Designing a minibinder against CD94

CD94 is a receptor on natural killer cells that pairs with NKG2 proteins to recognize HLA-E. The target sequence is: SSCPKMWIGYQCNCYFISNERKPWEESKDFCASKNSSLLQLQNKDDLDFMNHISQRFYWIGLSYNKERSAWLWEDGSAALTPTLFSLLRTVNISNCIVYSSSGFLDEPCRAEMHFICKQQLI

The starting design is a helical minibinder of 69 residues: MSLVEEIVEEVKEKGKLPESEEIVKKYPKLTPEQAEKLIKELEKYFDEEDESWRNFALEVKLLVKKKLQ

The site on CD94 centers on a strand running from G103 to E107, with F57, S102 and M113 nearby and R21, R56 and H114 to one side. The binder lays its fourth helix across this surface, with L58 and L62 against the target's F57 and L105.

All structures and binding effects here come from computation, not from measurement. Each mutant is built on and compared with the best design so far, called the reference. Swaps always refer to binder residues.

Mutant 1 is K37E+E59M+K65R. K37, in helix 3, has no stable contact with CD94. In helix 4, E59 hydrogen-bonds to the target's S102 and K65 forms a salt bridge with its D106. Predicted affinity increases, and this becomes the reference. M59 now rests against F57 and S102, R65 keeps the bridge and also reaches L105, and E37 stays out of contact. Elsewhere, the binder's E49 and R54 gain contacts with CD94's R21, while its K61 loses a hydrogen bond to the D106 backbone. Methionine plausibly suits the aromatic F57 better than glutamate does, but the three swaps share the credit.

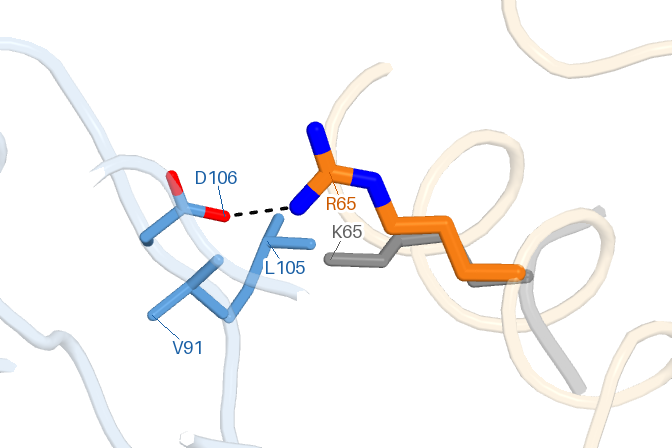
K65R near CD94's V91, L105 and D106, with the old side chain in gray, the new one in orange and target residues in blue. Only one of the repeated predictions is pictured each time, with dashes for its possible hydrogen bonds; the discussion ignores those that don't recur across predictions.

Mutant 2, M59F, puts a ring in place of the methionine lying against the target's F57 and S102. Predicted affinity decreases, so M59 stays. Phenylalanine touches the same residues, which suggests that shape matters here: a flexible chain may settle where a rigid ring fits less well.

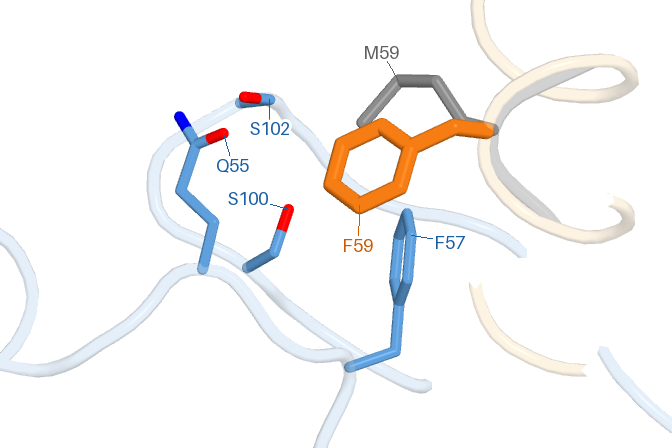
M59F with CD94's Q55, F57, S100 and S102.

Mutant 3 is S20A+R54I+K67A+L68A. Of these, only R54 engages CD94, leaning on R21 and putting two positive charges close together. S20 is in helix 2, and K67 and L68 end helix 4. The result is an increase in predicted affinity, and all four swaps carry forward. I54 still lies against R21, and the alanines make no lasting contact. The binder's E49 gains a backbone hydrogen bond to R21 but nears the like-charged E112, and its R65 leaves L105. Relief of repulsion at position 54 is an appealing explanation, though that swap is not tested alone.

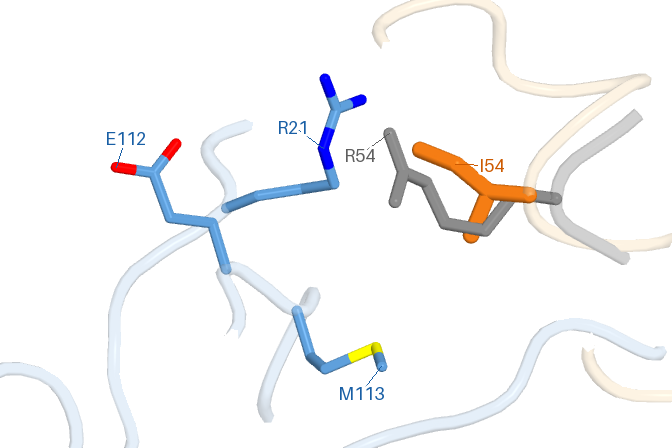
R54I beside CD94's R21, E112 and M113.

Mutant 4, K61R, changes a helix 4 lysine that lies across the target's L105 and forms a salt bridge with E107. Conservative as the swap looks, predicted affinity decreases sharply. Arginine makes both of the same contacts, so they do not explain the loss. Its broader tip may be harder to accommodate.

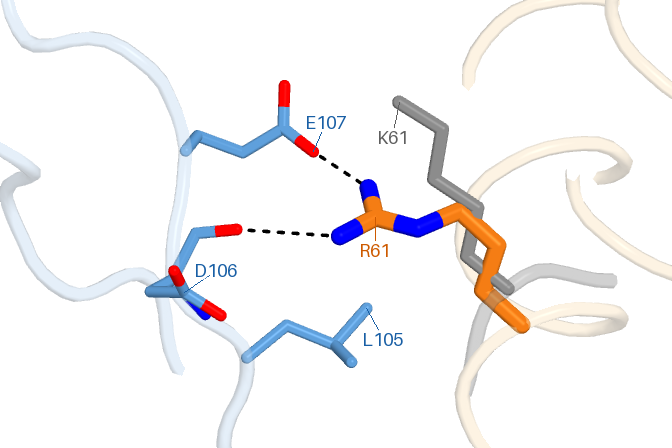
K61R with CD94's L105, D106 and E107.

Mutant 5 is E51K+I54V+K61E. In the reference, E51 of helix 4 forms salt bridges with CD94's R21 and R56, and both hydrogen-bonds to and rests on H114. I54 touches R21, and K61 meets L105 and E107. There is a large decrease in predicted affinity, and no binding position can be assigned with confidence. Both charge reversals would set like against like, a probable cause, although the smaller valine may contribute.

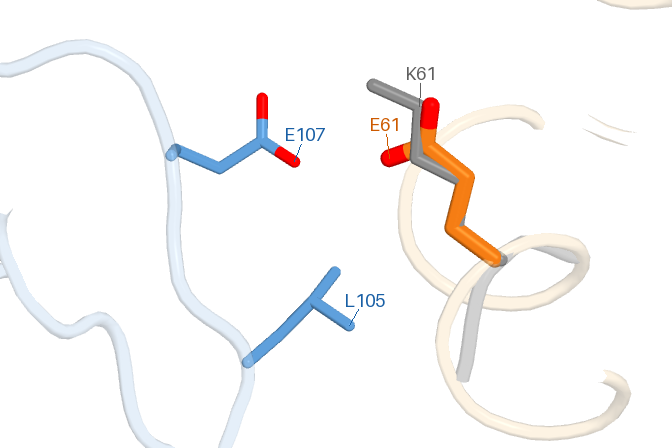
K61E overlaid on the reference pose, near CD94's L105 and E107.

Mutant 6, K61F, offers a purely hydrophobic side chain where lysine contacts the target's L105 and E107. Predicted affinity decreases steeply, leaving the binder's placement uncertain. A ring could cover leucine but cannot pair with glutamate. Since arginine also fares poorly, this position seems to need lysine's slim shape as well as its charge.

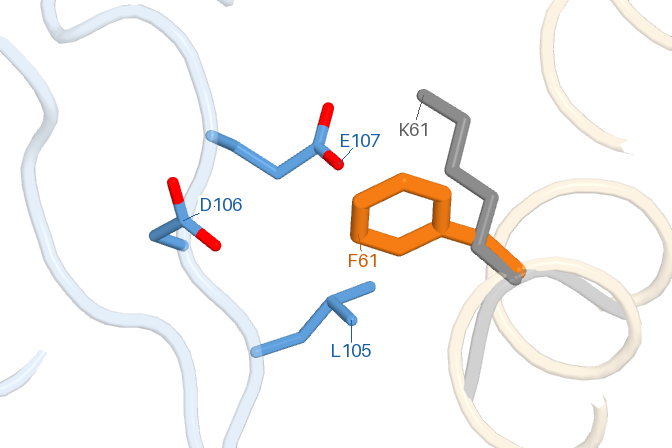
K61F overlaid on the reference pose, with CD94's L105, D106 and E107.

Mutant 7 is Y45K+S52N+V60Q, one swap in helix 3 and two in helix 4. None of the original residues is in regular contact with CD94. Predicted affinity nevertheless decreases greatly, and the complex has no reliable arrangement. Interface contacts cannot account for this. Perhaps losing the tyrosine or valine disturbs the packing of the binder's own helices.

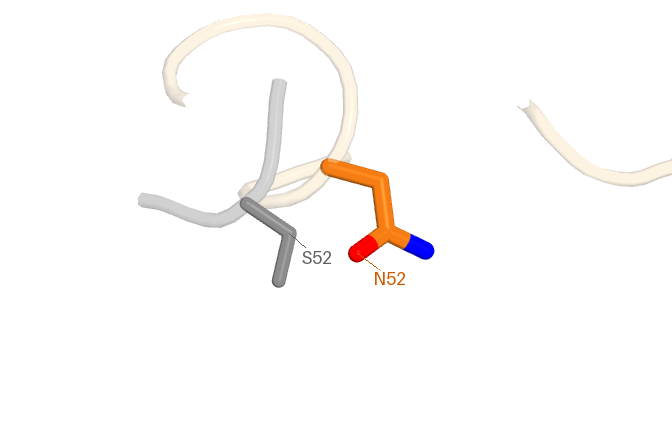
S52N overlaid on the reference pose, with no target residue close enough to draw.

Mutant 8, E51T+I54V+M59N, shortens three side chains along helix 4: E51 at the target's R21, R56 and H114, I54 at R21, and M59 at F57 and S102. A large decrease in predicted affinity follows, with no dependable docking. Threonine cannot form the salt bridges, and valine and asparagine offer less nonpolar surface. Any of these could be responsible.

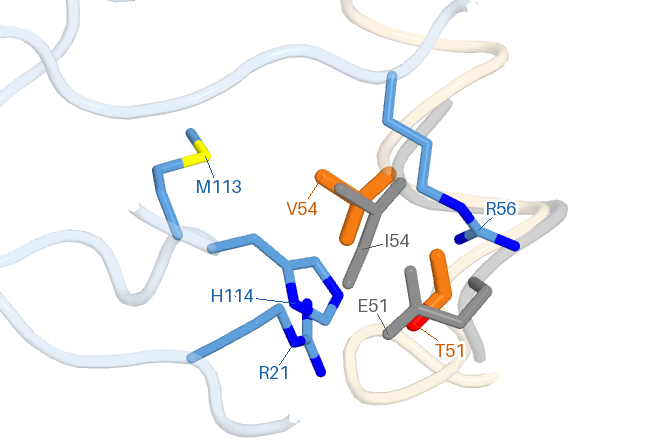
E51T+I54V with CD94's R21, R56, M113 and H114.

Mutant 9 is E51Y alone, replacing the glutamate held by CD94's R21, R56 and H114. Predicted affinity decreases dramatically, and the model cannot place the binder with confidence. Tyrosine can hydrogen-bond and stack against arginine or histidine, but it is bulky and uncharged. This basic patch appears to want a carboxylate.

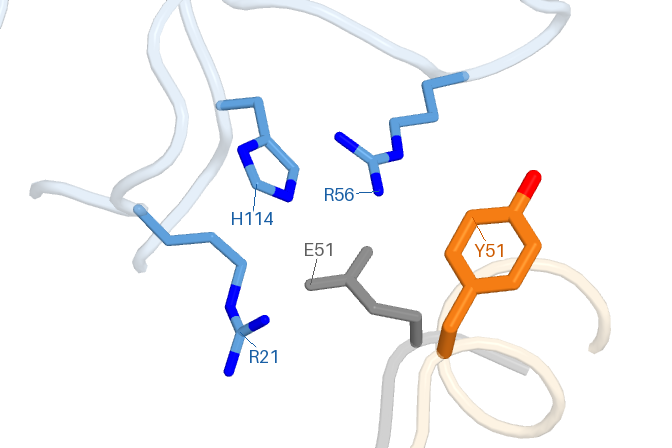
E51Y overlaid on the reference pose, among CD94's R21, R56 and H114.

Mutant 10, K66E, reverses a charge near the end of helix 4, where lysine hydrogen-bonds to the backbone of the target's S102. The decrease in predicted affinity is large, and no convincing complex emerges. Glutamate cannot donate that hydrogen bond, and it also makes the binder more negative. This mutant cannot separate the two effects.

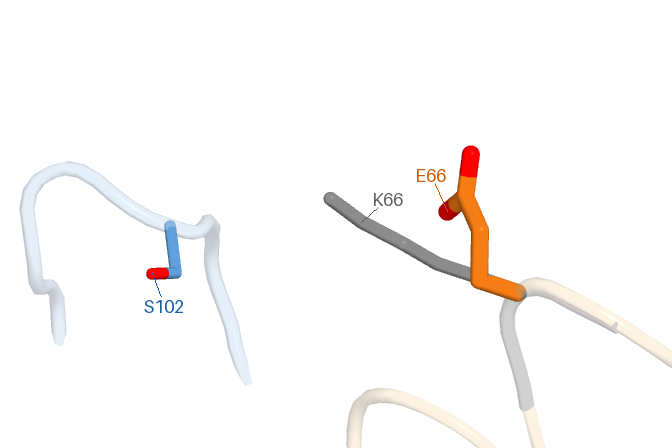
K66E overlaid on the reference pose, next to CD94's S102.

Mutant 11 is E49L+E51R+N55G+R65P. E49, in the loop before helix 4, holds CD94's R21 through a backbone hydrogen bond and a salt bridge, while sitting near E112. E51 engages R21, R56 and H114, N55 only grazes R56 and F57, and R65 pairs with D106. Predicted affinity decreases heavily, with the binding position unresolved. Several causes are plausible: salt bridges are removed, an arginine faces other arginines, and both glycine and proline tend to destabilize helices.

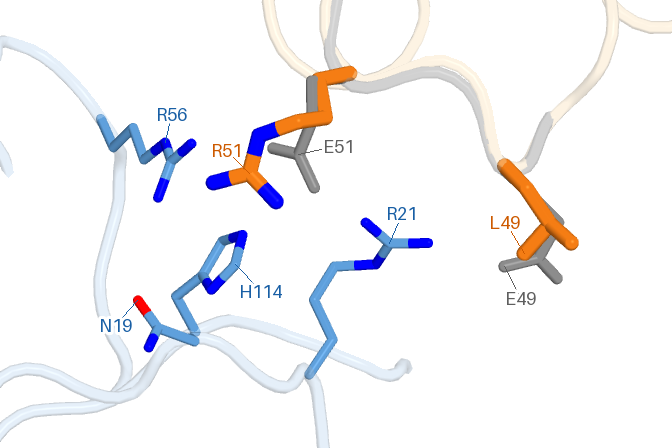
E49L+E51R overlaid on the reference pose, with CD94's N19, R21, R56 and H114.

Mutant 12, K66T, puts a small neutral residue in place of the lysine bonded to the target's S102 backbone. Predicted affinity is essentially unchanged, and the reference keeps K66. Threonine makes no persistent contact, so the hydrogen bond looks dispensable. The trouble with K66E is therefore more likely the added negative charge than the lost bond.

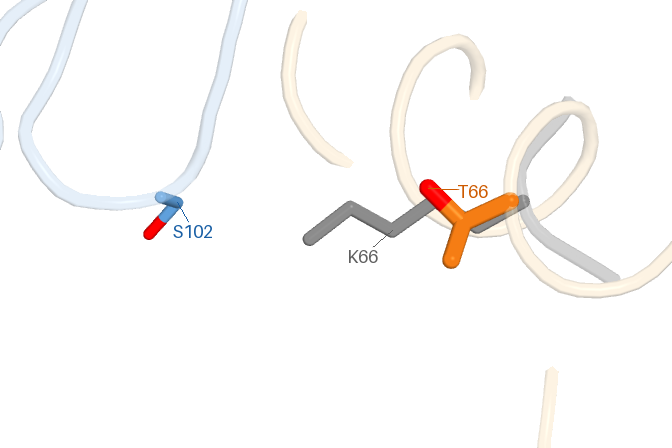
K66T next to CD94's S102.

Mutant 13, E48P, alters the loop leading into helix 4, at a residue with no lasting contact with CD94. Predicted affinity increases, making this the new reference. Proline does not engage the target either, so any benefit is presumably indirect. It may stiffen the loop that presents E49 and E51, or the loss of a negative charge may help. In this design the binder's R65 also rests against CD94's L87.

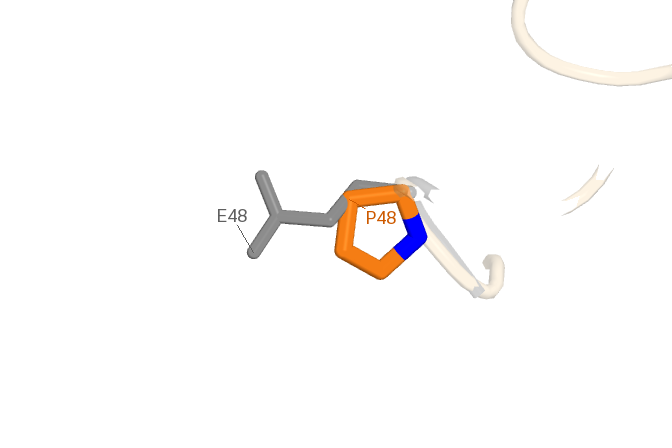
E48P, with no target residue close enough to draw.

Mutant 14 is L30D+K61F+R65I. L30 lies in a loop and makes no regular target contact, K61 meets CD94's L105 and E107, and R65 meets L87 and D106. Predicted affinity shows a major decrease, and the docking becomes unreliable. Neither acidic target residue would keep its positive partner. K61F is already damaging alone, so little can be inferred about the other two swaps.

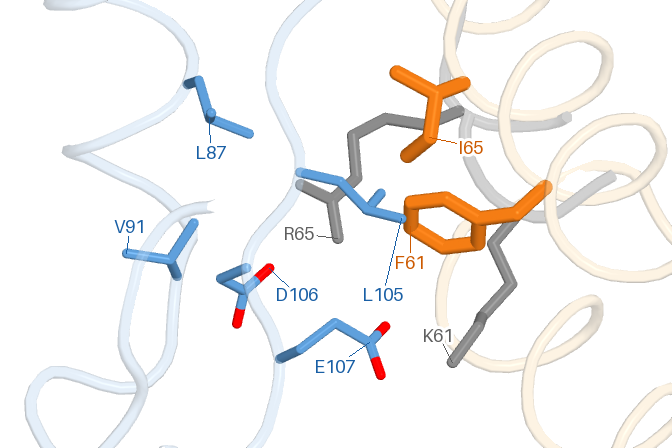
K61F+R65I overlaid on the reference pose, with CD94's L87, V91, L105, D106 and E107.

Mutant 15, L3I, exchanges leucine for its isomer in helix 1, where it has no steady contact with CD94. Predicted affinity stays about level, and the swap is not kept. Isoleucine is also off the interface and probably fills the same role in the fold.

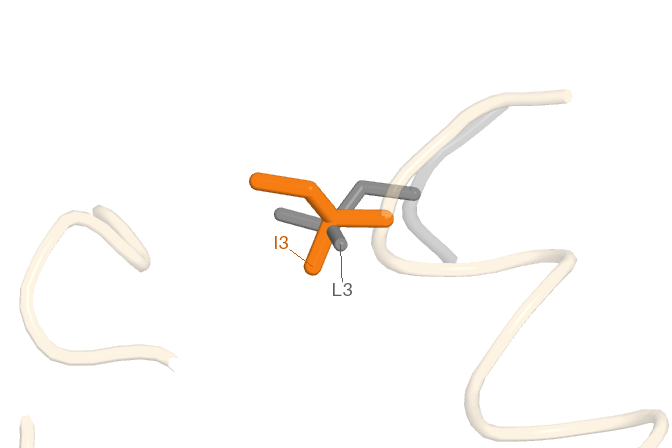
L3I, with no target residue close enough to draw.

Mutant 16 tries K66E on the reference that now contains P48, again replacing the lysine bonded to the target's S102 backbone. Once more predicted affinity decreases sharply and the binder has no trustworthy placement. With threonine tolerated here, the repeat supports the idea that negative charge is unwelcome at this end of the helix.

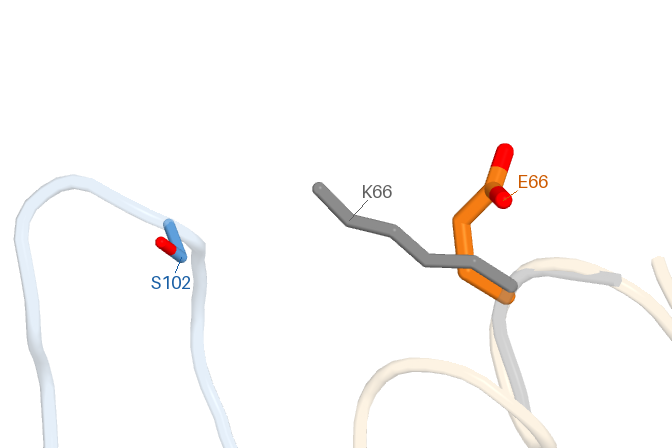
K66E overlaid on the pose of the P48 reference, beside CD94's S102.

Mutant 17, R65N, replaces the arginine that leans on CD94's L87 and forms a salt bridge with D106. This brings a large decrease in predicted affinity, with no well-defined complex. Asparagine is short, neutral and less comfortable in a helix, so it probably supplies neither the reach nor the charge that this position needs.

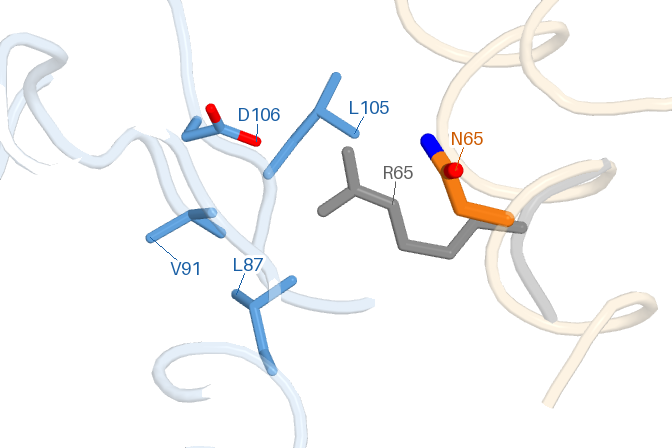
R65N overlaid on the reference pose, with CD94's L87, V91, L105 and D106.

Mutant 18 is E51V+M59N+K61F+A67K. E51 binds the target's R21, R56 and H114, M59 covers F57 and S102, and K61 contacts L105 and E107, while A67 has no stable partner. Predicted affinity decreases by a wide margin, and the binder's position is left in doubt. K61F might be enough to explain this, and valine and asparagine would remove further charge pairing and nonpolar contact.

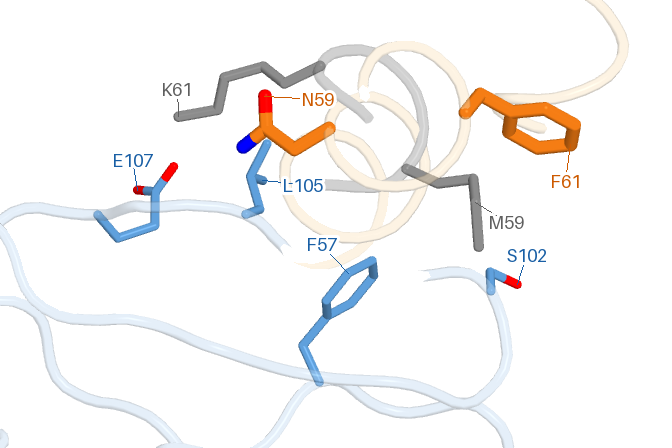
M59N+K61F overlaid on the reference pose, with CD94's F57, S102, L105 and E107.

Mutant 19 is E51Q+I54K+K66P, changing the glutamate at CD94's R21, R56 and H114, the isoleucine against R21, and the lysine at the S102 backbone. The outcome is a steep decrease in predicted affinity, without a credible binding arrangement. Glutamine keeps glutamate's shape but loses its charge, lysine puts a positive charge back beside R21, and proline may break the helix. Their individual shares are unknown.

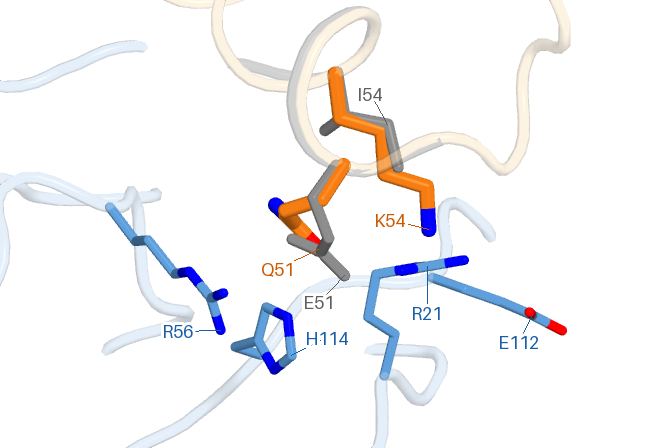
E51Q+I54K overlaid on the reference pose, with CD94's R21, R56, E112 and H114.

The best design overall is mutant 13, which carries S20A+K37E+E48P+R54I+E59M+K65R+K67A+L68A. Its predicted affinity is far higher than that of the starting design, and its interface is modelled with confidence. Its sequence is: MSLVEEIVEEVKEKGKLPEAEEIVKKYPKLTPEQAEELIKELEKYFDPEDESWINFALMVKLLVRKAAQ

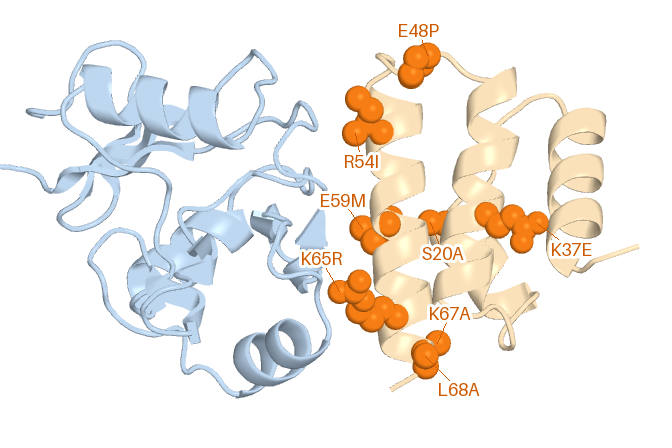
The final complex, with CD94 in pale blue, the binder in pale orange and side chains that differ from the start as orange spheres.

For this site on CD94, the predictions favor a helix with a nonpolar middle and matched charges on either side. In the middle, the binder's L58 and L62, never varied here, together cover the target's F57, L105 and M113. Beside them, flexible methionine at position 59 is preferred to phenylalanine.

On one side, the target's R21, R56 and H114 call for glutamate at binder position 51, with uncharged I54 and the backbone of E49 also meeting R21. Proline at 48 is favored in the adjoining loop. On the other side, the target's E107 pairs best with lysine at 61, where even arginine is a poor substitute, and D106 suits a long positive side chain such as arginine at 65. Position 66 accepts lysine or threonine.

The predictions argue against losing the charge at 51, 61 or 65, putting bulkier groups at 59 or 61, and placing glutamate at 66. They also counsel care with residues that make no target contact, since changing Y45, S52 and V60 together is enough to lose the modelled interface.